Researcher: The target is a bacterial transferrin-binding protein B C-lobe/N-lobe beta barrel domain-containing protein: MKQFITIMLAILLCCGCSGGSEFVAETGPFNGGFTNENGESIGAFSFTVINNVLQGTGVINHNGDNITVTISAALSGKVINGQVNNSTFGAGPLWGTFDNVSYAEGGFTFTGNAGVATTTGTWSAAIP

The starting design is a 63-residue minibinder: SLERIFEDALRILLNTGDLEAAADYFRREFRKLKGVTPKDRYRYSQYKRALLEIHEERRRAAQ

A model of the two together, with the target as the first chain:
């Protein structure tokens, strides 16, 4: 067997550890909260991360109503691109980054289905 | 100012193509700011979103 193949196999074995050069968040659950532009806590949520998919549920106070939402996102490394959604009451984008494997933060919007009212703010989440 | 810190983070992204380095710089410098309001935190999140979108557009254009 050639030395080149042996060296390549050794390199592959060393890099065979999951998440070598790739960022992999903790599975969770992450617990977090929504904060509006005025600094008021307007909701809470929880999510898990499995196979670069962020999925969770929570509550957002929108226009005085507590609305249950689903949270879903595709992950690309530390990057979070997703949404908050309730098919009856509204939806909006959710975005952010993981600062490390156990903490993430970002922003969001939630627009009611009539399109007239929008709640905007920030979120953060951590493993307890 | 937040706008200047964003411009510097964007410069890192454009010069290196390294989104993680740009975002890490942006976070570190944002945490040094004093007198940060809730509106500033939301604007910070919007600037972070802009870094993500610019990075993706440049990646797509380079293919």
């Amino acid at each position: 067997m050639k030395q080149f193949i042996t060296i390549m196999l050794a390199i592959l074995l060393c890099c065979g550890c999951s998440g070598g050069s790739e960022f992999v968040a903790e599975t969770g659950p992450f617990n977090g909260g929504f904060t509006n532009e005025n600094g008021e806590s307007i909701g809470a949520f929880s999510f898990t991360v499995i196979n670069n998919v962020l999925q969770g549920t929570g509550v957002i106070n929108h226009n005085g109503d507590n609305i249950t939402v689903t949270i879903s996102a595709a992950l690309s490394g530390k990057v979070i691109n997703g949404q908050v959604n309730n098919s009856t009451f509204g939806a909006g984008p959710l975005w952010g980054t993981f600062d490390n494997v156990s903490y993430a933060e970002g922003g969001f919007t939630f627009t009611g289905n009539a399109g007239v009212a929008t709640t905007t703010g920030t979120w953060s989440a951590a493993i307890p | 100012s937040l706008e200047r810190i964003f411009e510097d983070a964007l410069r890192i992204l454009l010069n290196t193509g390294d989104l993680e380095a740009a975002a890490d710089y942006f976070r570190r410098e944002f945490r040094k700011l004093k007198g940060v309001t809730p509106k500033d935190r939301y604007r910070y999140s919007q600037y972070k979103r802009a870094l993500l979108e610019i990075h993706e557009e440049r990646r797509r254009a380079a293919q």

How does it sit?

Modeller: Its second and third helices lie against the target's strands and neighbouring loops. Binder L19 and L52 rest on target V79, while binder S45, K48 and R49 cover the stretch from P93 to T97. The binder's R27 and R31 form salt bridges with target D99, and its R41 forms one with E105. All structures and outcomes here are computed predictions, untested by experiment.

Researcher: What do E20M, R31M and K39V do together?

Modeller: They are predicted to impair binding, so the starting design remains the incumbent. Binder E20 lies against target K78, R31 pairs with D99, and K39 only grazes E37. The mutant has no reliable pose. Losing charges that complement the target may matter, but the three effects cannot be separated.

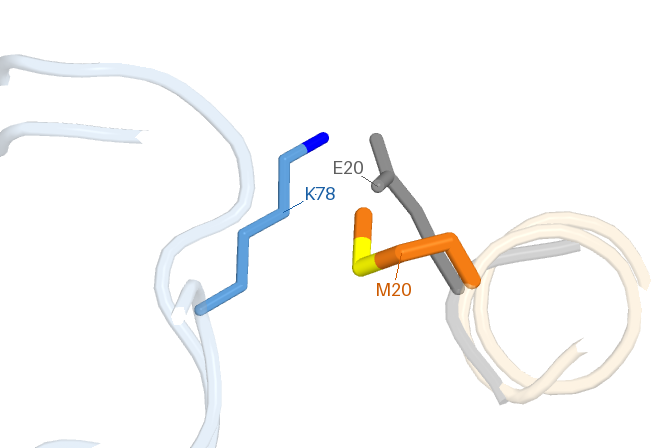
E20M overlaid on the earlier pose near K78, with the old side chain gray, the new one orange and target residues blue. Only one of the repeated predictions is pictured each time, with dashes for its possible hydrogen bonds; the description keeps to bonds found in a majority of the models.

Researcher: And Y42V alone?

Modeller: It is expected to enhance affinity greatly and becomes the incumbent. The tyrosine touches target E37, T120, G121 and T122. Valine keeps all but T120, and binder K39 now rests against E37. Glycine and threonines offer a fairly flat surface, so I infer that a compact side chain lets the helix settle more comfortably.

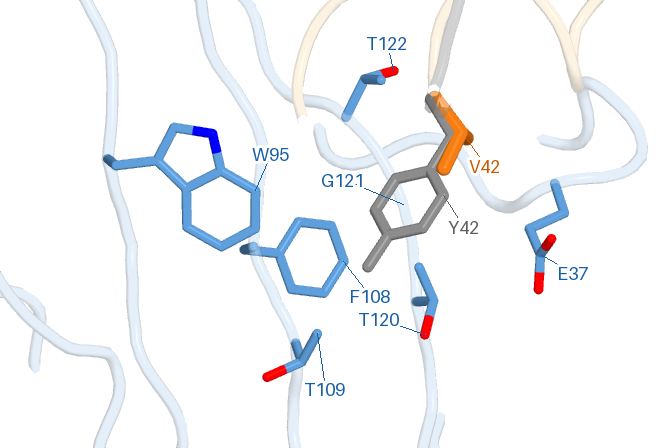
Y42V beside target E37, T120, G121 and T122.

Researcher: Next, E20V, D24E and V42H?

Modeller: That mutant is a far poorer predicted binder, and it docks differently. Position 20 gives up its salt bridge with target K78 and lands on S124, A125 and A126. Position 24 moves from the edge of K78 to brush T35, T122 and S124, while H42 finds no lasting partner. Losing either the charge pair or the compact valine could dislodge the helices.

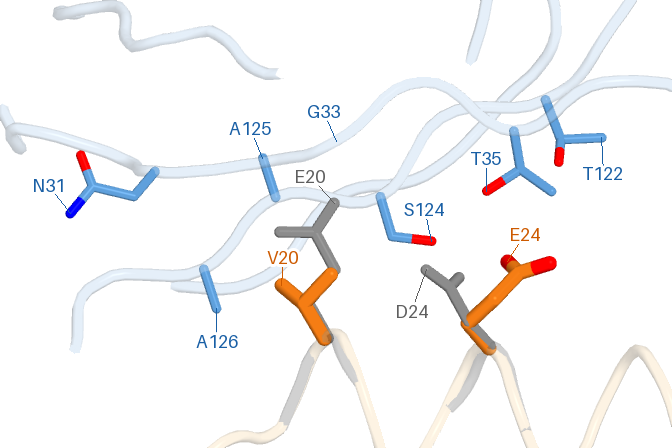
E20V and D24E near target T35, T122 and S124 to A126, with the old binder overlaid on the new pose.

Researcher: What about R27H, R49K and L52Q?

Modeller: The combination is computed to be strongly unfavorable, with no dependable pose. It alters the binder's R27 salt bridge to target D99, its R49 packing against P93 and W95, and its L52 contact with V79. Glutamine is a polar partner for valine, and lysine lacks arginine's flat guanidinium group, so several causes are plausible.

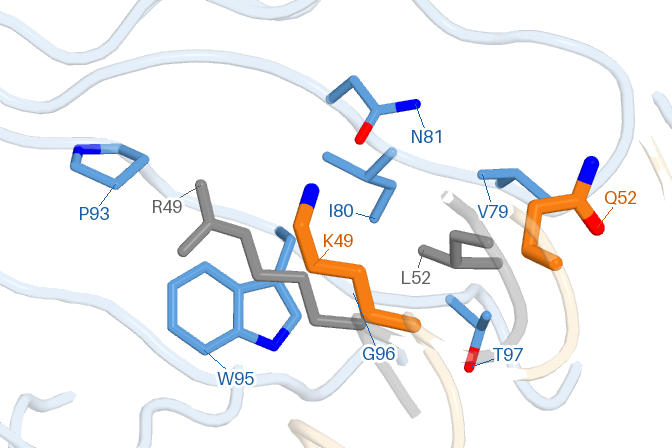
L52Q and R49K near target V79, P93 and W95.

Researcher: How do R27M, Y47R and K48L fare?

Modeller: They are predicted to improve binding, and all three enter the incumbent. M27 still lies against target D99, without the salt bridge. L48 trades lysine's hydrogen bond to T97 for packing across W95, G96 and T97. Position 47 stays off the target. Binder E20 also gains a hydrogen bond to the K78 backbone. Nonpolar cover for the tryptophan may help, though no mutation is isolated.

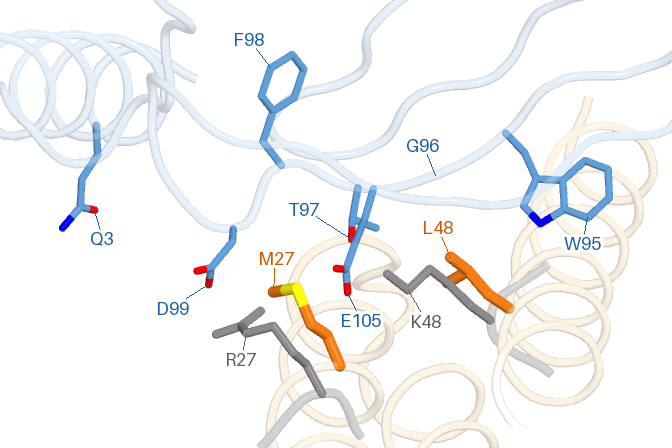
K48L and R27M with target W95, G96, T97 and D99.

Researcher: Then R31V, R41M and L48F?

Modeller: These are expected to reduce affinity sharply, and no credible pose emerges. In the incumbent, R31 bridges target D99 and E105, which valine cannot do. R41 now merely brushes T122. Phenylalanine might also be too bulky where leucine fits over W95 to T97.

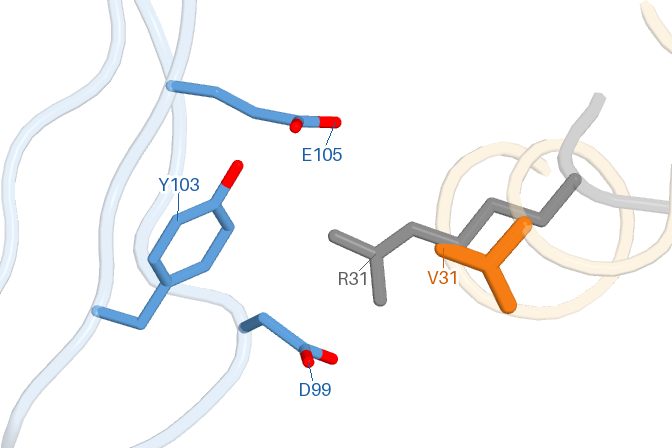
R31V overlaid on the earlier pose near target D99, Y103 and E105.

Researcher: Suppose M27R and L48K restore the original residues, alongside A23Y?

Modeller: Predicted binding is about unchanged, so the incumbent stays. R27 regains its salt bridge to target D99, and K48 its hydrogen bond to T97. Y23 packs against V79 and T97, which alanine hardly reaches. However, position 48 leaves W95, and binder R31 loses its pairing with E105. The gains and losses may cancel.

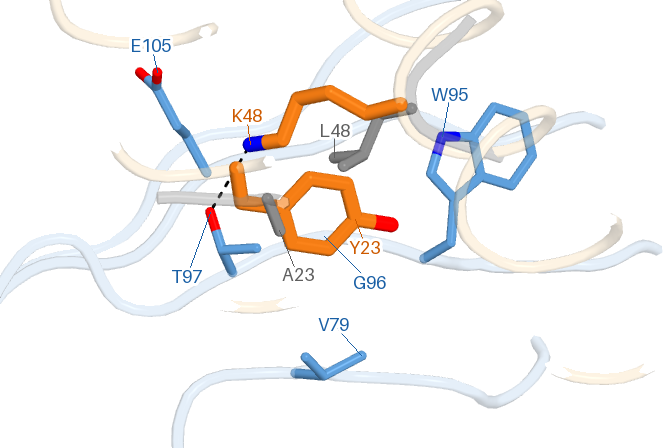
L48K and A23Y near target V79, W95, G96 and T97.

Researcher: What happens with R31L, P38R and R41Q?

Modeller: Binding is predicted to be severely impaired, with the binder's placement uncertain. Leucine removes the salt bridges to target D99 and E105. Arginine replaces a compact proline nestled against the loop at N38 and G39, while position 41 has little contact to lose. The changes at 31 and 38 are the likelier causes.

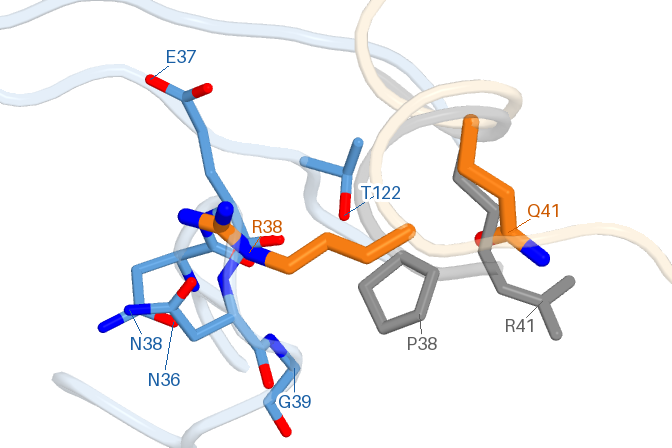
R41Q and P38R overlaid on the earlier pose near target N38, G39 and T122.

Researcher: And R4E, F26L and L52I?

Modeller: This mutant is a better predicted binder and takes over as incumbent. Positions 4 and 26 have no steady contact with the target before or after, and I52 touches V79 and W95 just as leucine does. Binder Y44 gains a hydrogen bond to target E105, while Q46 eases off W95. These contacts do not clearly explain the gain.

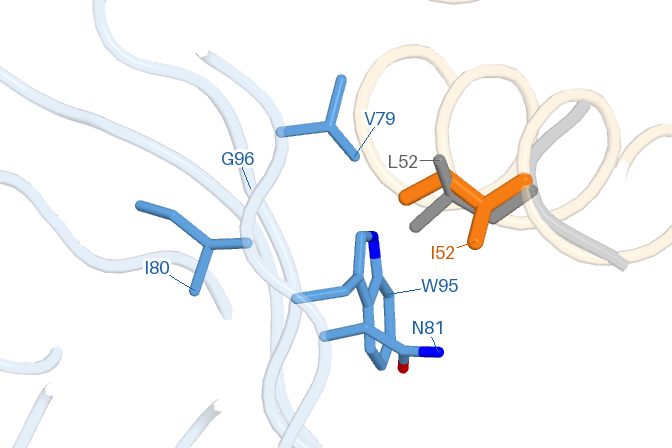
L52I beside target V79 and W95.

Researcher: What of E20W, K39Q and I52Y?

Modeller: Together they are computed to be highly unfavorable. Q39 gains a hydrogen bond to the target's E37 backbone, and Y52 adds one to the G96 backbone while keeping V79 and W95. But W20 turns to S21, abandoning glutamate's packing on G77 and K78 and its backbone hydrogen bond. The new bonds apparently cannot offset that loss, or the cost of added bulk.

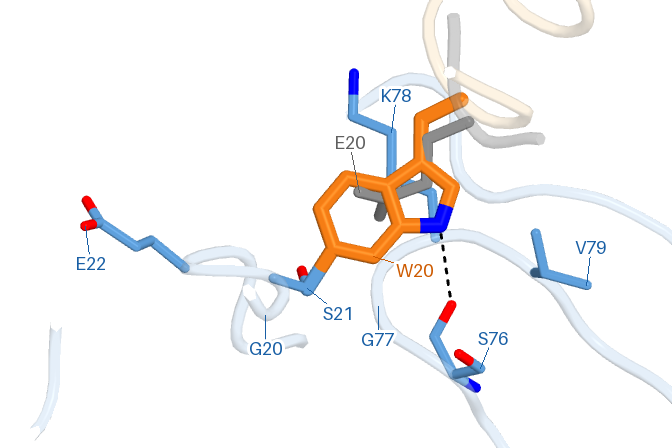
E20W near target S21, G77 and K78.

Researcher: How about E20D, A23Y and R31M?

Modeller: A large reduction in affinity is expected, and the pose shifts. The shorter D20 still touches target K78 but loses the backbone hydrogen bond. Y23 goes from grazing T97 to hydrogen bonding with T97 and D99, while M31 forfeits both salt bridges. Binder M27, Y44 and S45 lose contacts too. Since Y23 appears in an earlier neutral mutant, I suspect the other two mutations more.

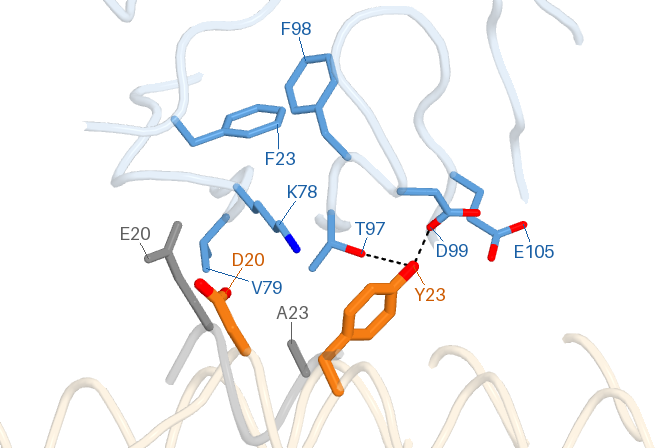
E20D and A23Y near target K78, T97 and D99.

Researcher: Does Y44Q alone change anything?

Modeller: It is computed to be roughly neutral, and the incumbent stays. Glutamine loses tyrosine's hydrogen bond to target E105. Binder M27 moves from D99 to E105, and D24 packs against K78.

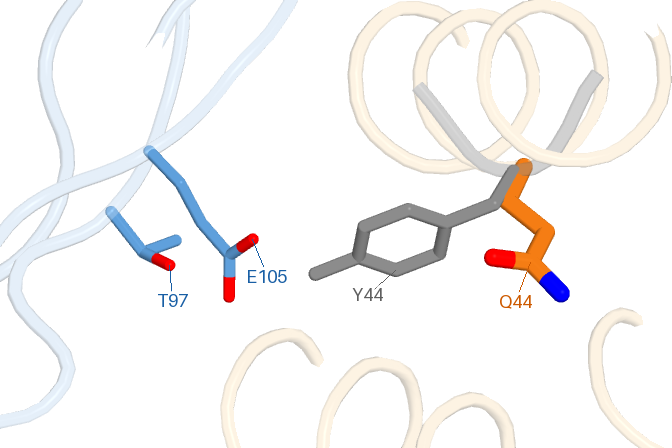
Y44Q near target T97 and E105.

Researcher: And Y44V?

Modeller: Predicted affinity again hardly moves, so Y44 is kept. Valine makes no steady contact, and binder M27 again slides toward target E105. With polar and nonpolar replacements both tolerated, the tyrosine's hydrogen bond looks dispensable.

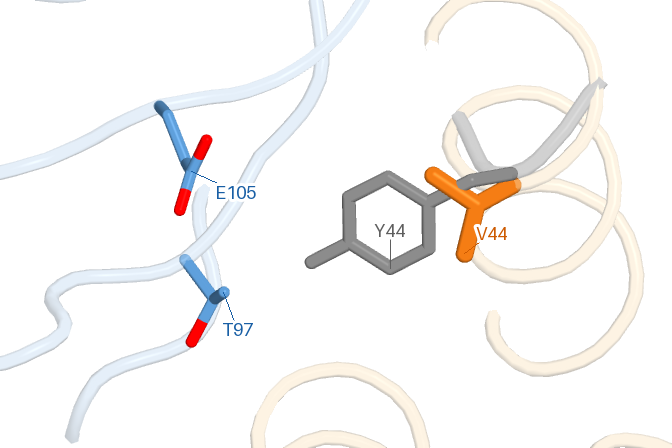
Y44V near target T97 and E105.

Researcher: What do L19F, Q46F and R49L give?

Modeller: A much poorer predicted binder, without a trustworthy pose. Binder L19 sits on target V79, Q46 skims W95 and T120, and R49 lies against P93 and W95. The two phenylalanines may crowd the interface, and leucine lacks arginine's reach. Simply adding nonpolar surface seems insufficient.

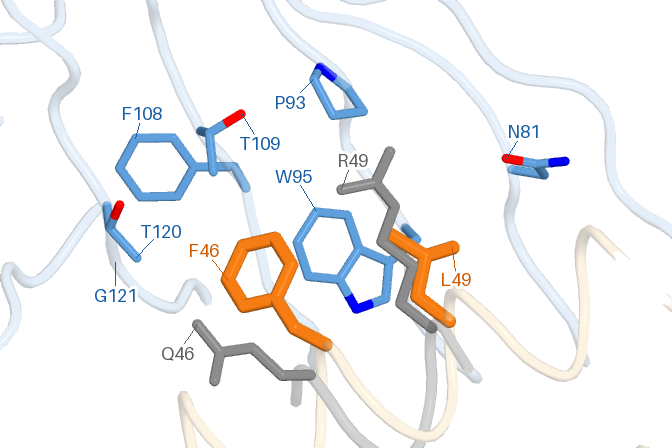
R49L and Q46F overlaid on the earlier pose near target P93, W95 and T120.

Researcher: What about R49E by itself?

Modeller: It is predicted to impair binding drastically, leaving no convincing pose. Arginine can lay its long chain and flat cationic tip against target P93 and W95. Glutamate is shorter and negatively charged, a poor match for an aromatic face. Lysine and leucine here also appear in much poorer predicted binders, which suggests both shape and charge count, though only glutamate is isolated.

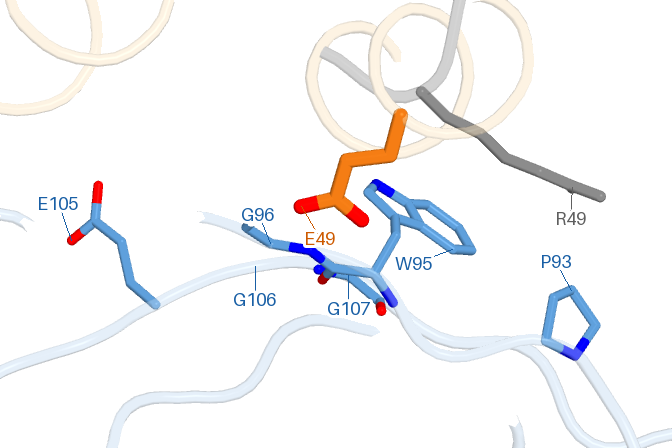
R49E overlaid on the earlier pose beside target P93 and W95.

Researcher: And A23K?

Modeller: It is computed to be very unfavorable. Lysine packs against target T97, which alanine only grazes, but brings a positive charge close to K78. The pose shifts, costing the binder's D24 salt bridge with K78, its E20 contact with G77 and its Y44 hydrogen bond. Tyrosine is tolerated here in one mutant, so repulsion seems a likelier cause than size.

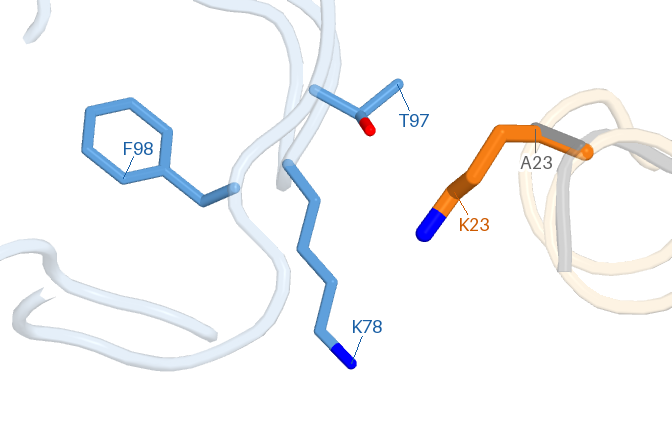
A23K near target K78 and T97, with the old binder overlaid on the new pose.

Researcher: Which design comes out best overall?

Modeller: The one carrying R4E, F26L, R27M, Y42V, Y47R, K48L and L52I. It is a far better predicted binder than the start, with a confidently modelled interface: SLEEIFEDALRILLNTGDLEAAADYLMREFRKLKGVTPKDRVRYSQRLRALIEIHEERRRAAQ

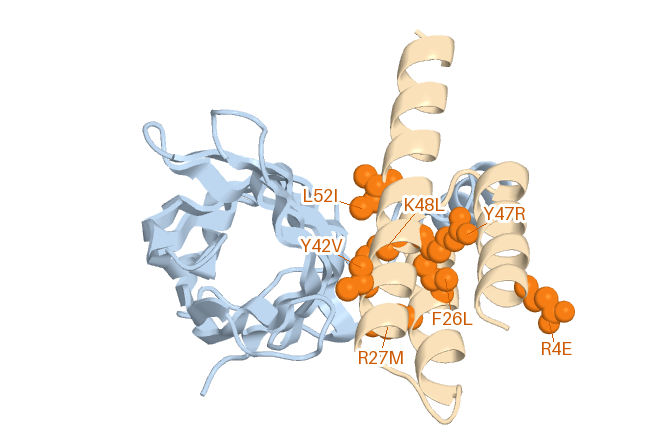
The final complex, with the target pale blue, the binder pale orange and side chains that differ from the start as orange spheres.

Researcher: So what does this target want from a binder?

Modeller: The predictions favor aliphatic side chains at binder positions 19, 48 and 52, covering target V79 and W95 to T97, with R49 lying against P93 and W95. They favor compact residues toward the target's E37 to G39 loop: proline at 38 and especially valine at 42. Around that core, binder E20 and D24 complement target K78, and R31 pairs with D99 and E105. Position 44 is permissive.

The single mutations argue against a negative charge at 49, a positive charge at 23 and a bulky tyrosine at 42. Replacing E20 or R31, or putting aromatics at 19, 48 or 52, also looks risky, although that evidence comes only from combined mutations.